Side-chain requirements of a minibinder against a bacterial FMN-binding protein

The site considered here, on a bacterial FMN-binding protein related to pyridoxamine 5'-phosphate oxidase, posed a problem of mixed chemistry. A binder had to accommodate basic side chains, a nonpolar patch around a tryptophan, and a loop of polar residues and prolines, covering hydrophobic surface without depriving polar groups of partners. All structures and outcomes described here were computed, and none was measured.

Target sequence: MPDSAAHVAAIPESHRDLLERPLIMILATTLPDGTPQATPVWFHFEEGYIYLNTAVGRLKDRAIRANPYVALVVVDPENIYRYIQVRGPVVEINEEQGRAHIDYLAWRYTGAERYTSNPPDQRRVRFKIAPEKINVMG

Starting binder sequence: MTNAEELVSLLKKYDPSLSPAAVKSLEEFVEEDFDEDYLAKYVDFINSKETLEEAAEFFRIILIN

The 65-residue binder presented its second helix to target Arg58, Leu59 and Arg62, and its third to the target loop from Asn118 to Gln122. Its fourth helix and terminus reached target Val41, Trp42, Tyr115 and Ser117. Each variant was made from the best binder so far, called the template, and compared with it.

The first variant was Asp33Leu+Tyr42Lys. Asp33, in the binder's second helix, had formed a salt bridge with target Arg58 and hydrogen bonds with Leu59 and Arg62, while Tyr42, in the third, lay against target Asn118, Pro119 and Gln122. The variant greatly underperformed the starting design in silico. It could not be placed reliably on the target, so the loss of these anchors was only a plausible explanation.

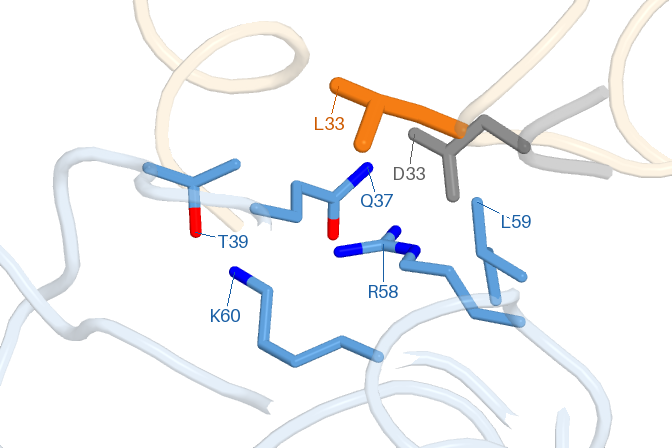
Asp33Leu near target Arg58 and Leu59, with the old side chain gray, the new one orange and target residues blue. Throughout, dashed lines are the polar contacts of just the one model drawn; the text follows the consensus of the predictions, so the two can differ.

Phe58Ala removed a fourth-helix ring that had rested on target Ser117 and Asn118. This variant outperformed the starting design in silico and became the template. Alanine still touched target Ser117, binder Tyr42 and Lys49 gained hydrogen bonds to the target backbone at Ser117 and Thr116, respectively, and binder Ile61 reached target Trp42. The smaller residue probably let its neighbours approach more closely.

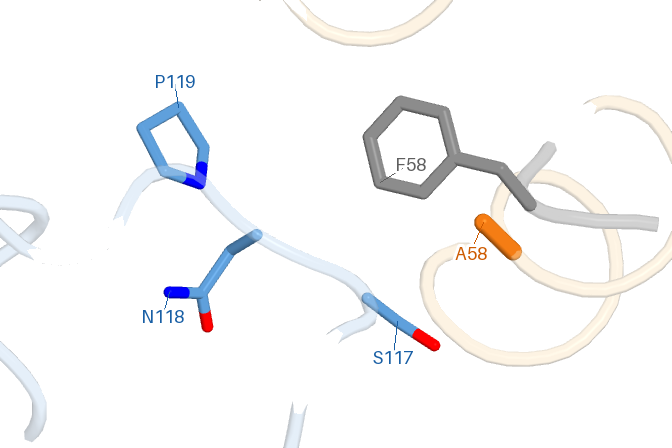
Phe58Ala beside target Ser117, Asn118 and Pro119.

Ile62Phe+Ile64Met altered the same helix, where Ile62 had contacted target Arg58, Tyr115, Ser117 and Asn118, and Ile64 target Val41 and Trp42. In silico the pair outperformed the template, and both mutations were carried forward. Phe62 exchanged target Tyr115 for Ala55, while Met64 met target Pro40 and Val41 and bonded to Lys60 through its backbone. A broad ring and a flexible chain may have fitted better than two branched residues, although their contributions were not separated.

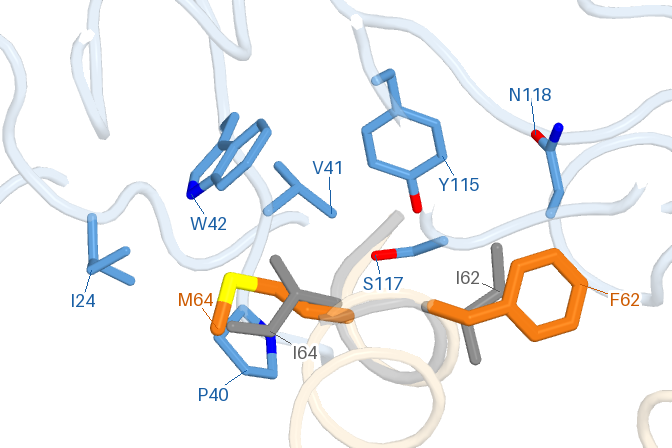
Ile62Phe+Ile64Met among target Pro40, Val41, Trp42, Ser117 and Asn118.

In Asp33Leu+Met64Phe, leucine replaced the salt-bridge partner of target Arg58, and phenylalanine the methionine lying on target Pro40 and Val41. The variant underperformed in silico. Leu33 retained the backbone pairing with target Leu59 but lost the carboxylate's interactions, and Phe64 settled against target Ile24 and Pro40. Removing an acid from a basic surface was a likely cost, though the ring may also have contributed.

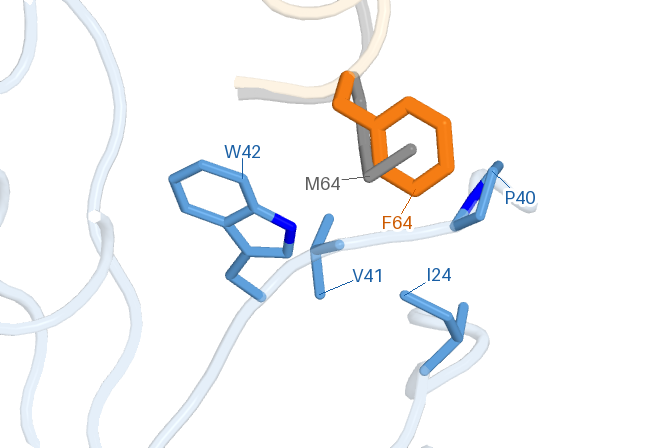
Met64Phe beside target Ile24, Pro40, Val41 and Trp42.

Tyr38His+Lys41Arg changed the third helix, where Tyr38 had hydrogen-bonded to target Gln122 and Lys41 had paired with target Asp121. These mutations together underperformed the template in silico. His38 only grazed target Val56 and Gln122, and Arg41 brushed target Pro119 without forming the salt bridge. Conserving a ring and a positive charge apparently did not conserve the geometry of either interaction.

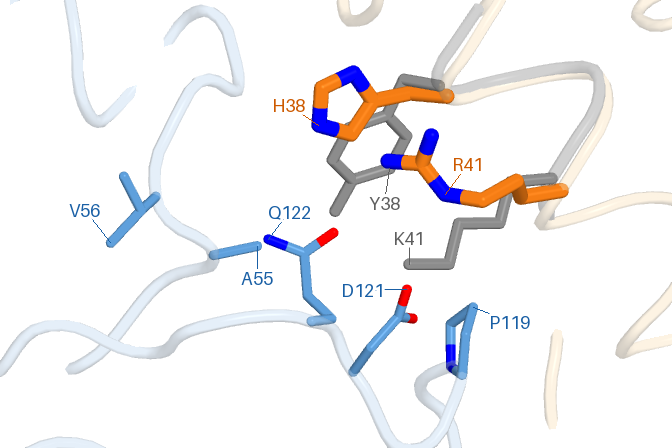
Tyr38His+Lys41Arg near target Val56, Pro119, Asp121 and Gln122.

Lys49Thr+Ala58Thr replaced a loop lysine bonded to the backbone of target Thr116 and the alanine against target Ser117. The result underperformed in silico. Thr49 made no persistent contact, while Thr58 still touched target Ser117. Threonine was probably too short to stand in for lysine, and its branch may have crowded binder position 58.

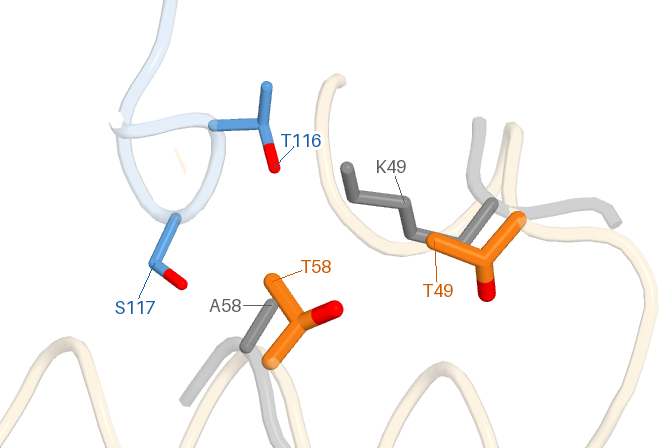
Lys49Thr+Ala58Thr beside target Thr116 and Ser117.

Phe34Met+Tyr38Met exchanged two aromatic residues, loop Phe34 against target Arg58 and helical Tyr38 bonded to target Gln122. It outperformed the template in silico by a wide margin and replaced it. Met38 now lay against target Arg58, which Met34 scarcely reached. The backbones of binder Glu32 and Asp33 gained hydrogen bonds to target Arg62, and binder Phe45 reached target Pro120, although binder Met64 left target Pro40 and Lys60. The flexible methionines may have allowed the helices to settle more favourably, but neither could be credited alone.

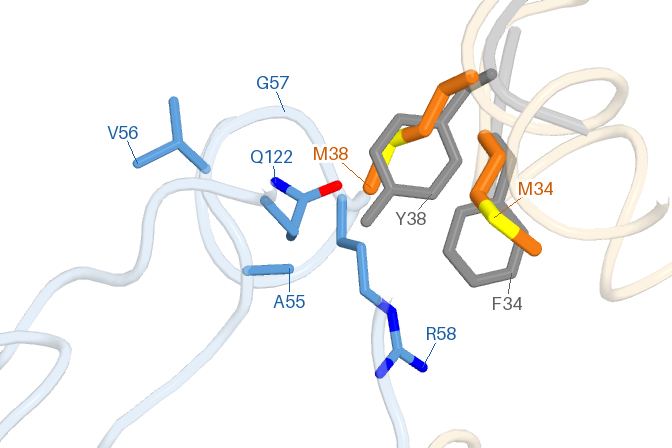
Phe34Met+Tyr38Met near target Val56, Gly57, Arg58 and Gln122.

Tyr42Val+Met64Leu came next. Binder Tyr42 had bonded to the backbone of target Ser117 and covered Asn118 and Pro119, while Met64 now lay on target Ile24, Val41 and Trp42. In silico, the variant underperformed. Val42 made only glancing contact with target Pro119, and Leu64 met target Pro40 and Trp42. Since leucine remained on the nonpolar patch, the loss of tyrosine's reach and hydroxyl seemed the likelier cause.

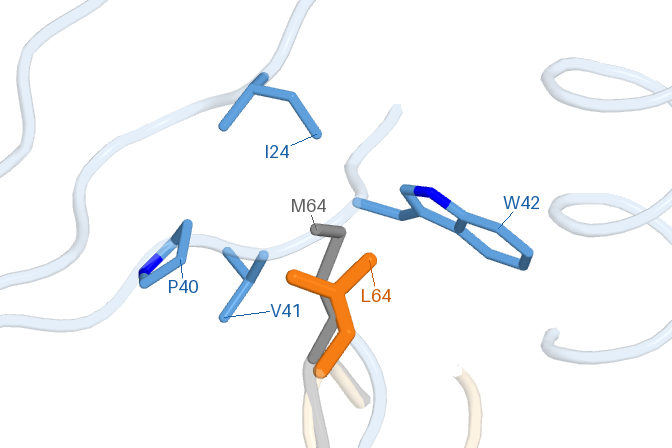
Met64Leu beside target Ile24, Pro40, Val41 and Trp42.

Met38Gly+Phe62Gly deleted two side chains that had touched target Arg58, the phenylalanine also spanning target Ala55, Ser117 and Asn118. The double mutant underperformed in silico. Gly38 had no lasting contact, and Gly62 kept only its backbone hydrogen bond to target Arg58. Lost packing probably mattered, perhaps compounded by the tendency of glycine to destabilize helices.

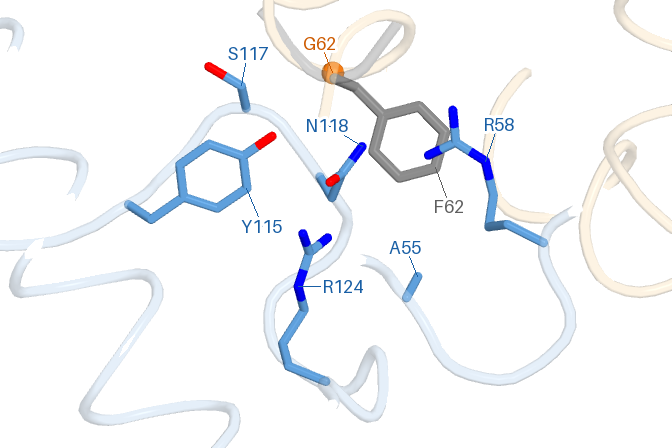
Phe62Gly among target Ala55, Arg58, Ser117 and Asn118.

Asp33Ile+Asn65His replaced the acid paired with target Arg58 and the terminal asparagine, which had touched target Trp42 and Ile102 and bonded to the Trp42 backbone. This combination underperformed the template in silico. Ile33 lay against target Arg58 and Leu59 without a salt bridge. His65 contacted target Val41, Trp42 and Tyr115 and added backbone hydrogen bonds, but lost the bond to Trp42. The new contacts apparently did not repay the polar interactions given up.

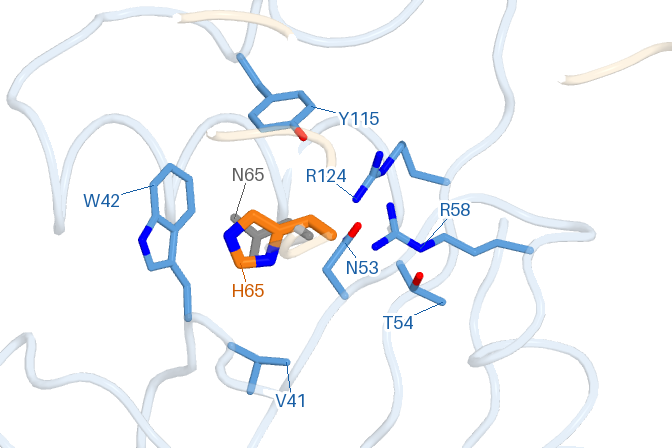
Asn65His among target Val41, Trp42, Thr54, Tyr115 and Arg124.

Met64Ile changed only the residue lying on target Ile24, Val41 and Trp42. It performed about as well as the template in silico, and methionine was retained. Isoleucine kept target Val41 and Trp42 but not Ile24, suggesting that this last contact was dispensable. The result also hinted that Phe62 had supplied the earlier gain from Ile62Phe+Ile64Met, although the surrounding sequence had since changed.

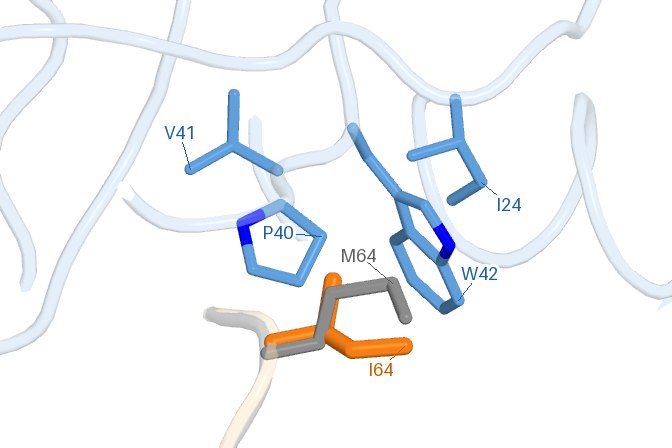
Met64Ile beside target Ile24, Pro40, Val41 and Trp42.

Asp33Glu+Met38Thr lengthened the acid that engaged target Arg58 and Leu59 and shortened the methionine resting on the same arginine. The variant underperformed severely in silico. Glu33 preserved the salt bridge but not the side-chain hydrogen bond to the backbone of target Leu59, while Thr38 left target Arg58 and only skimmed Gln122. Charge pairing alone thus seemed insufficient around this arginine.

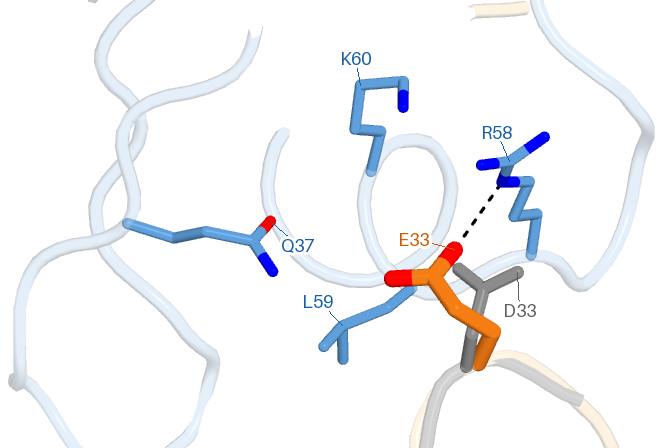
Asp33Glu near target Gln37, Arg58 and Leu59.

Phe45Thr replaced a third-helix ring that had stretched along the target loop from Ser117 to Pro120. On its own, this mutation underperformed in silico. Threonine touched only target Asn118, binder Tyr42 lost its bond to target Ser117, and binder Phe62 lost contact with the loop. The ring probably both covered the prolines and helped hold the loop against neighbouring binder residues.

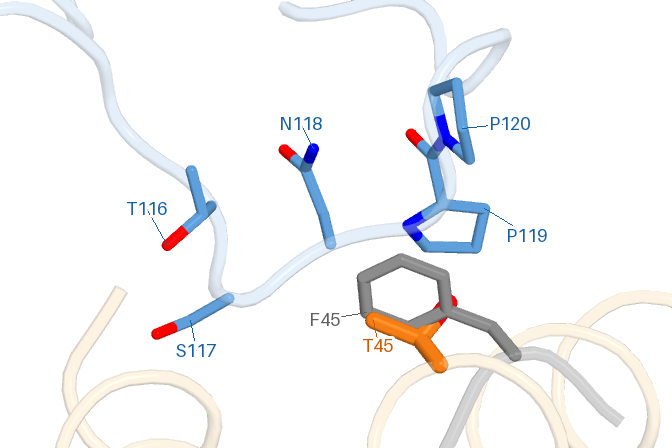
Phe45Thr along the target loop from Thr116 to Pro120.

Phe45Val+Lys49Ser removed the same ring together with the lysine bonded to target Thr116. In silico it underperformed the template by a large margin. Val45 touched only target Pro119, Ser49 found no stable partner, and binder Tyr42 again lost its bond to target Ser117. A small nonpolar residue seemed unable to replace the ring, and releasing the lysine may have loosened the loop further.

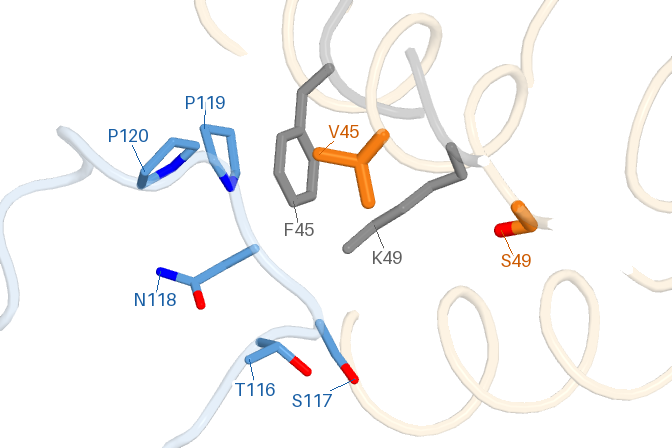
Phe45Val+Lys49Ser along the target loop from Thr116 to Pro120.

Tyr42Ser+Asn65Trp altered two side chains that had hydrogen-bonded to the target backbone, at Ser117 and Trp42 respectively. This variant greatly underperformed in silico. Both bonds disappeared, and Ser42 hardly reached target Pro119. Trp65 spread over target Ile24, Val41, Trp42 and Tyr115, but binder Lys49, Ala58 and Ile61 lost contacts. The gap left by tyrosine, the bulk of tryptophan, or both may have unseated the binder.

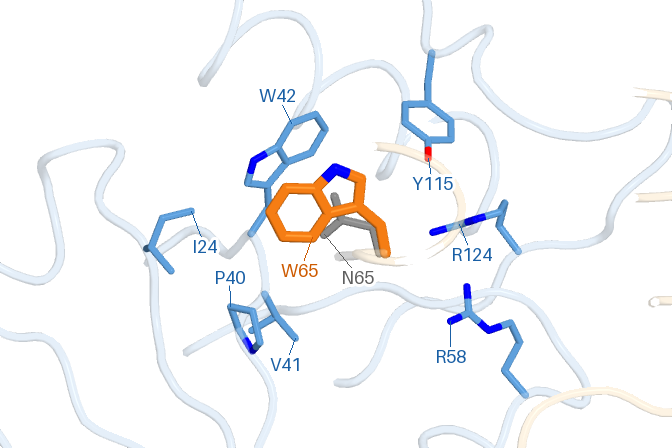
Asn65Trp among target Ile24, Val41, Trp42 and Tyr115.

In Glu32His+Phe62Leu, the second-helix glutamate had contacted target Leu59 and Arg62, and the phenylalanine target Ala55, Arg58, Ser117 and Asn118. The pair underperformed heavily in silico. His32 kept the glutamate's contacts, whereas the Leu62 side chain touched only target Ser117. Reduced packing was a likely contributor, possibly with the loss of negative charge near a basic surface.

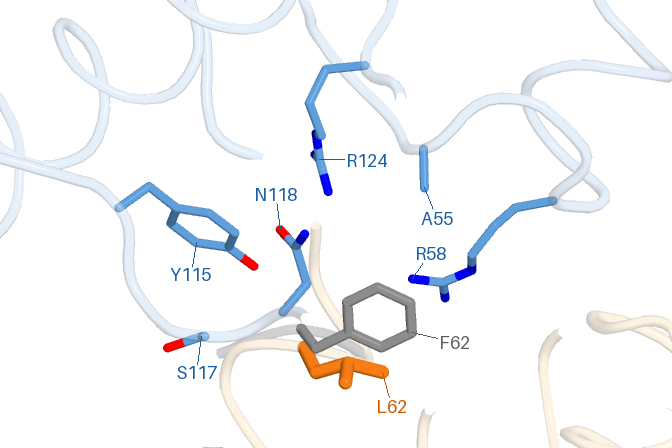
Phe62Leu among target Ala55, Arg58, Ser117 and Asn118.

Phe62Leu was then made alone, removing the ring that bridged target Ala55 and Arg58 to Ser117 and Asn118. It underperformed the template in silico, though less than the preceding pair. Leucine again kept only target Ser117 and the backbone bond to Arg58, and binder Tyr42, Phe45 and Lys49 lost interactions with the loop. Leucine appeared too small to span this space. The comparison also implied a cost for Glu32His that its unchanged contacts did not explain.

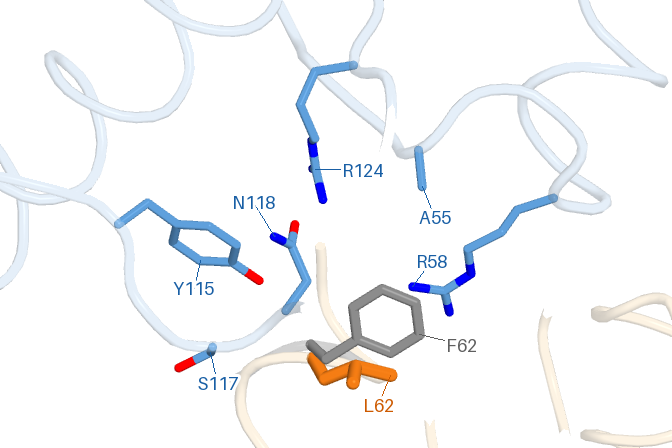
Phe62Leu near target Ala55, Arg58, Tyr115 and Ser117.

Asp33Glu+Met38Leu changed the acid bonded to target Arg58 and Leu59 and the methionine lying against that arginine. In silico, this variant underperformed by a wide margin. Glu33 kept the salt bridge and reached target Gln37, but lost its side-chain bond to Leu59 and its backbone bond to Arg62. Leu38 only brushed target Arg58 and nearby residues. Glutamate may have been too long for the aspartate's geometry, although both variants containing it also lacked Met38.

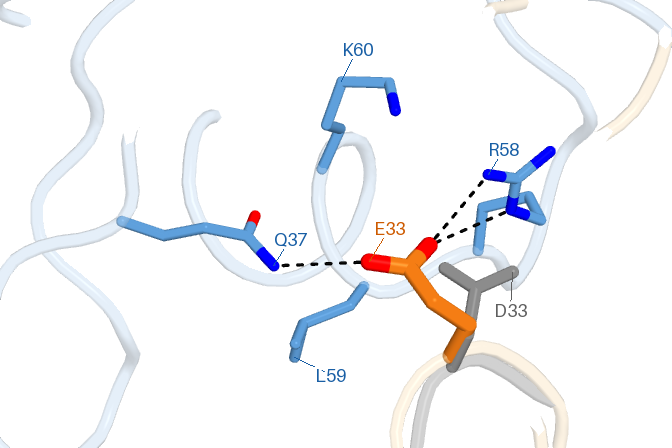
Asp33Glu beside target Gln37, Arg58, Leu59 and Lys60.

Met38Lys+Ile61Val replaced the methionine on target Arg58 and a fourth-helix isoleucine touching target Trp42, Tyr115 and Ser117. The variant underperformed in silico. Val61 retained the same partners, whereas Lys38 left the arginine and only grazed target Val56, Gly57 and Gln122. Lost packing and repulsion between positive charges offered the likeliest explanation, although a cost from valine was not excluded.

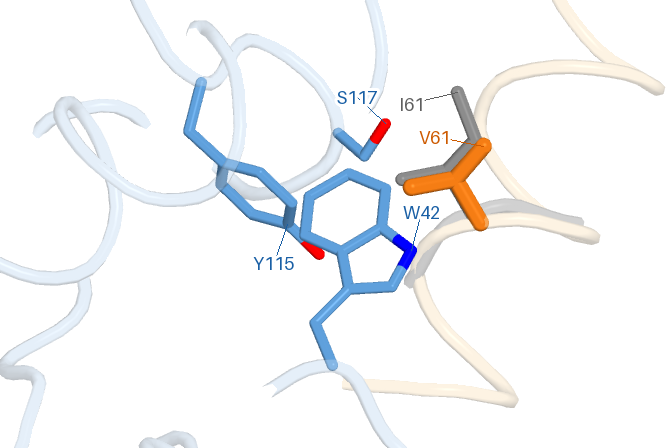
Ile61Val beside target Trp42, Tyr115 and Ser117.

The best design overall carried Phe34Met+Tyr38Met+Phe58Ala+Ile62Phe+Ile64Met. It far outperformed the starting binder in silico, and its interface was predicted with confidence.

Final binder sequence: MTNAEELVSLLKKYDPSLSPAAVKSLEEFVEEDMDEDMLAKYVDFINSKETLEEAAEAFRIFLMN

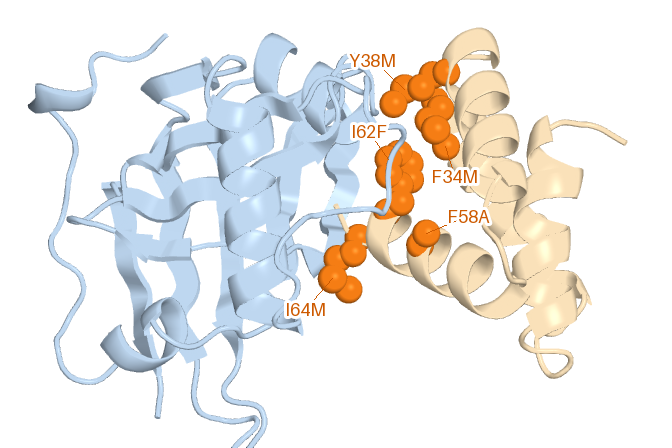
The final complex, with the target pale blue, the binder pale orange and side chains differing from the start as orange spheres.

At the target's basic segment, the predictions favoured an aspartate at binder position 33, able to engage both target Arg58 and the Leu59 backbone, with glutamate beside it at position 32. They also favoured the methionine pair at binder positions 34 and 38, the latter lying against the arginine. Every variant with a nonpolar or longer residue at position 33, or with Met38 replaced, underperformed in silico, though each carried a second mutation.

Along the target's proline-containing loop, the predictions favoured aromatic residues at binder positions 42, 45 and 62, a small alanine at 58, and a lysine at 49 long enough to reach the target backbone. Single mutations supported Phe45, Ala58 and Phe62 most directly. At the patch around target Trp42, the preferred design kept a nonpolar residue at binder position 61, accepted methionine or isoleucine at 64, and ended in a compact, hydrogen-bonding asparagine. For predicted binding, the changes to avoid were shrinking the aromatic residues at 42, 45 and 62, restoring bulk at 58, placing positive charge beside target Arg58, and trading hydrogen bonds to the target backbone for larger side chains.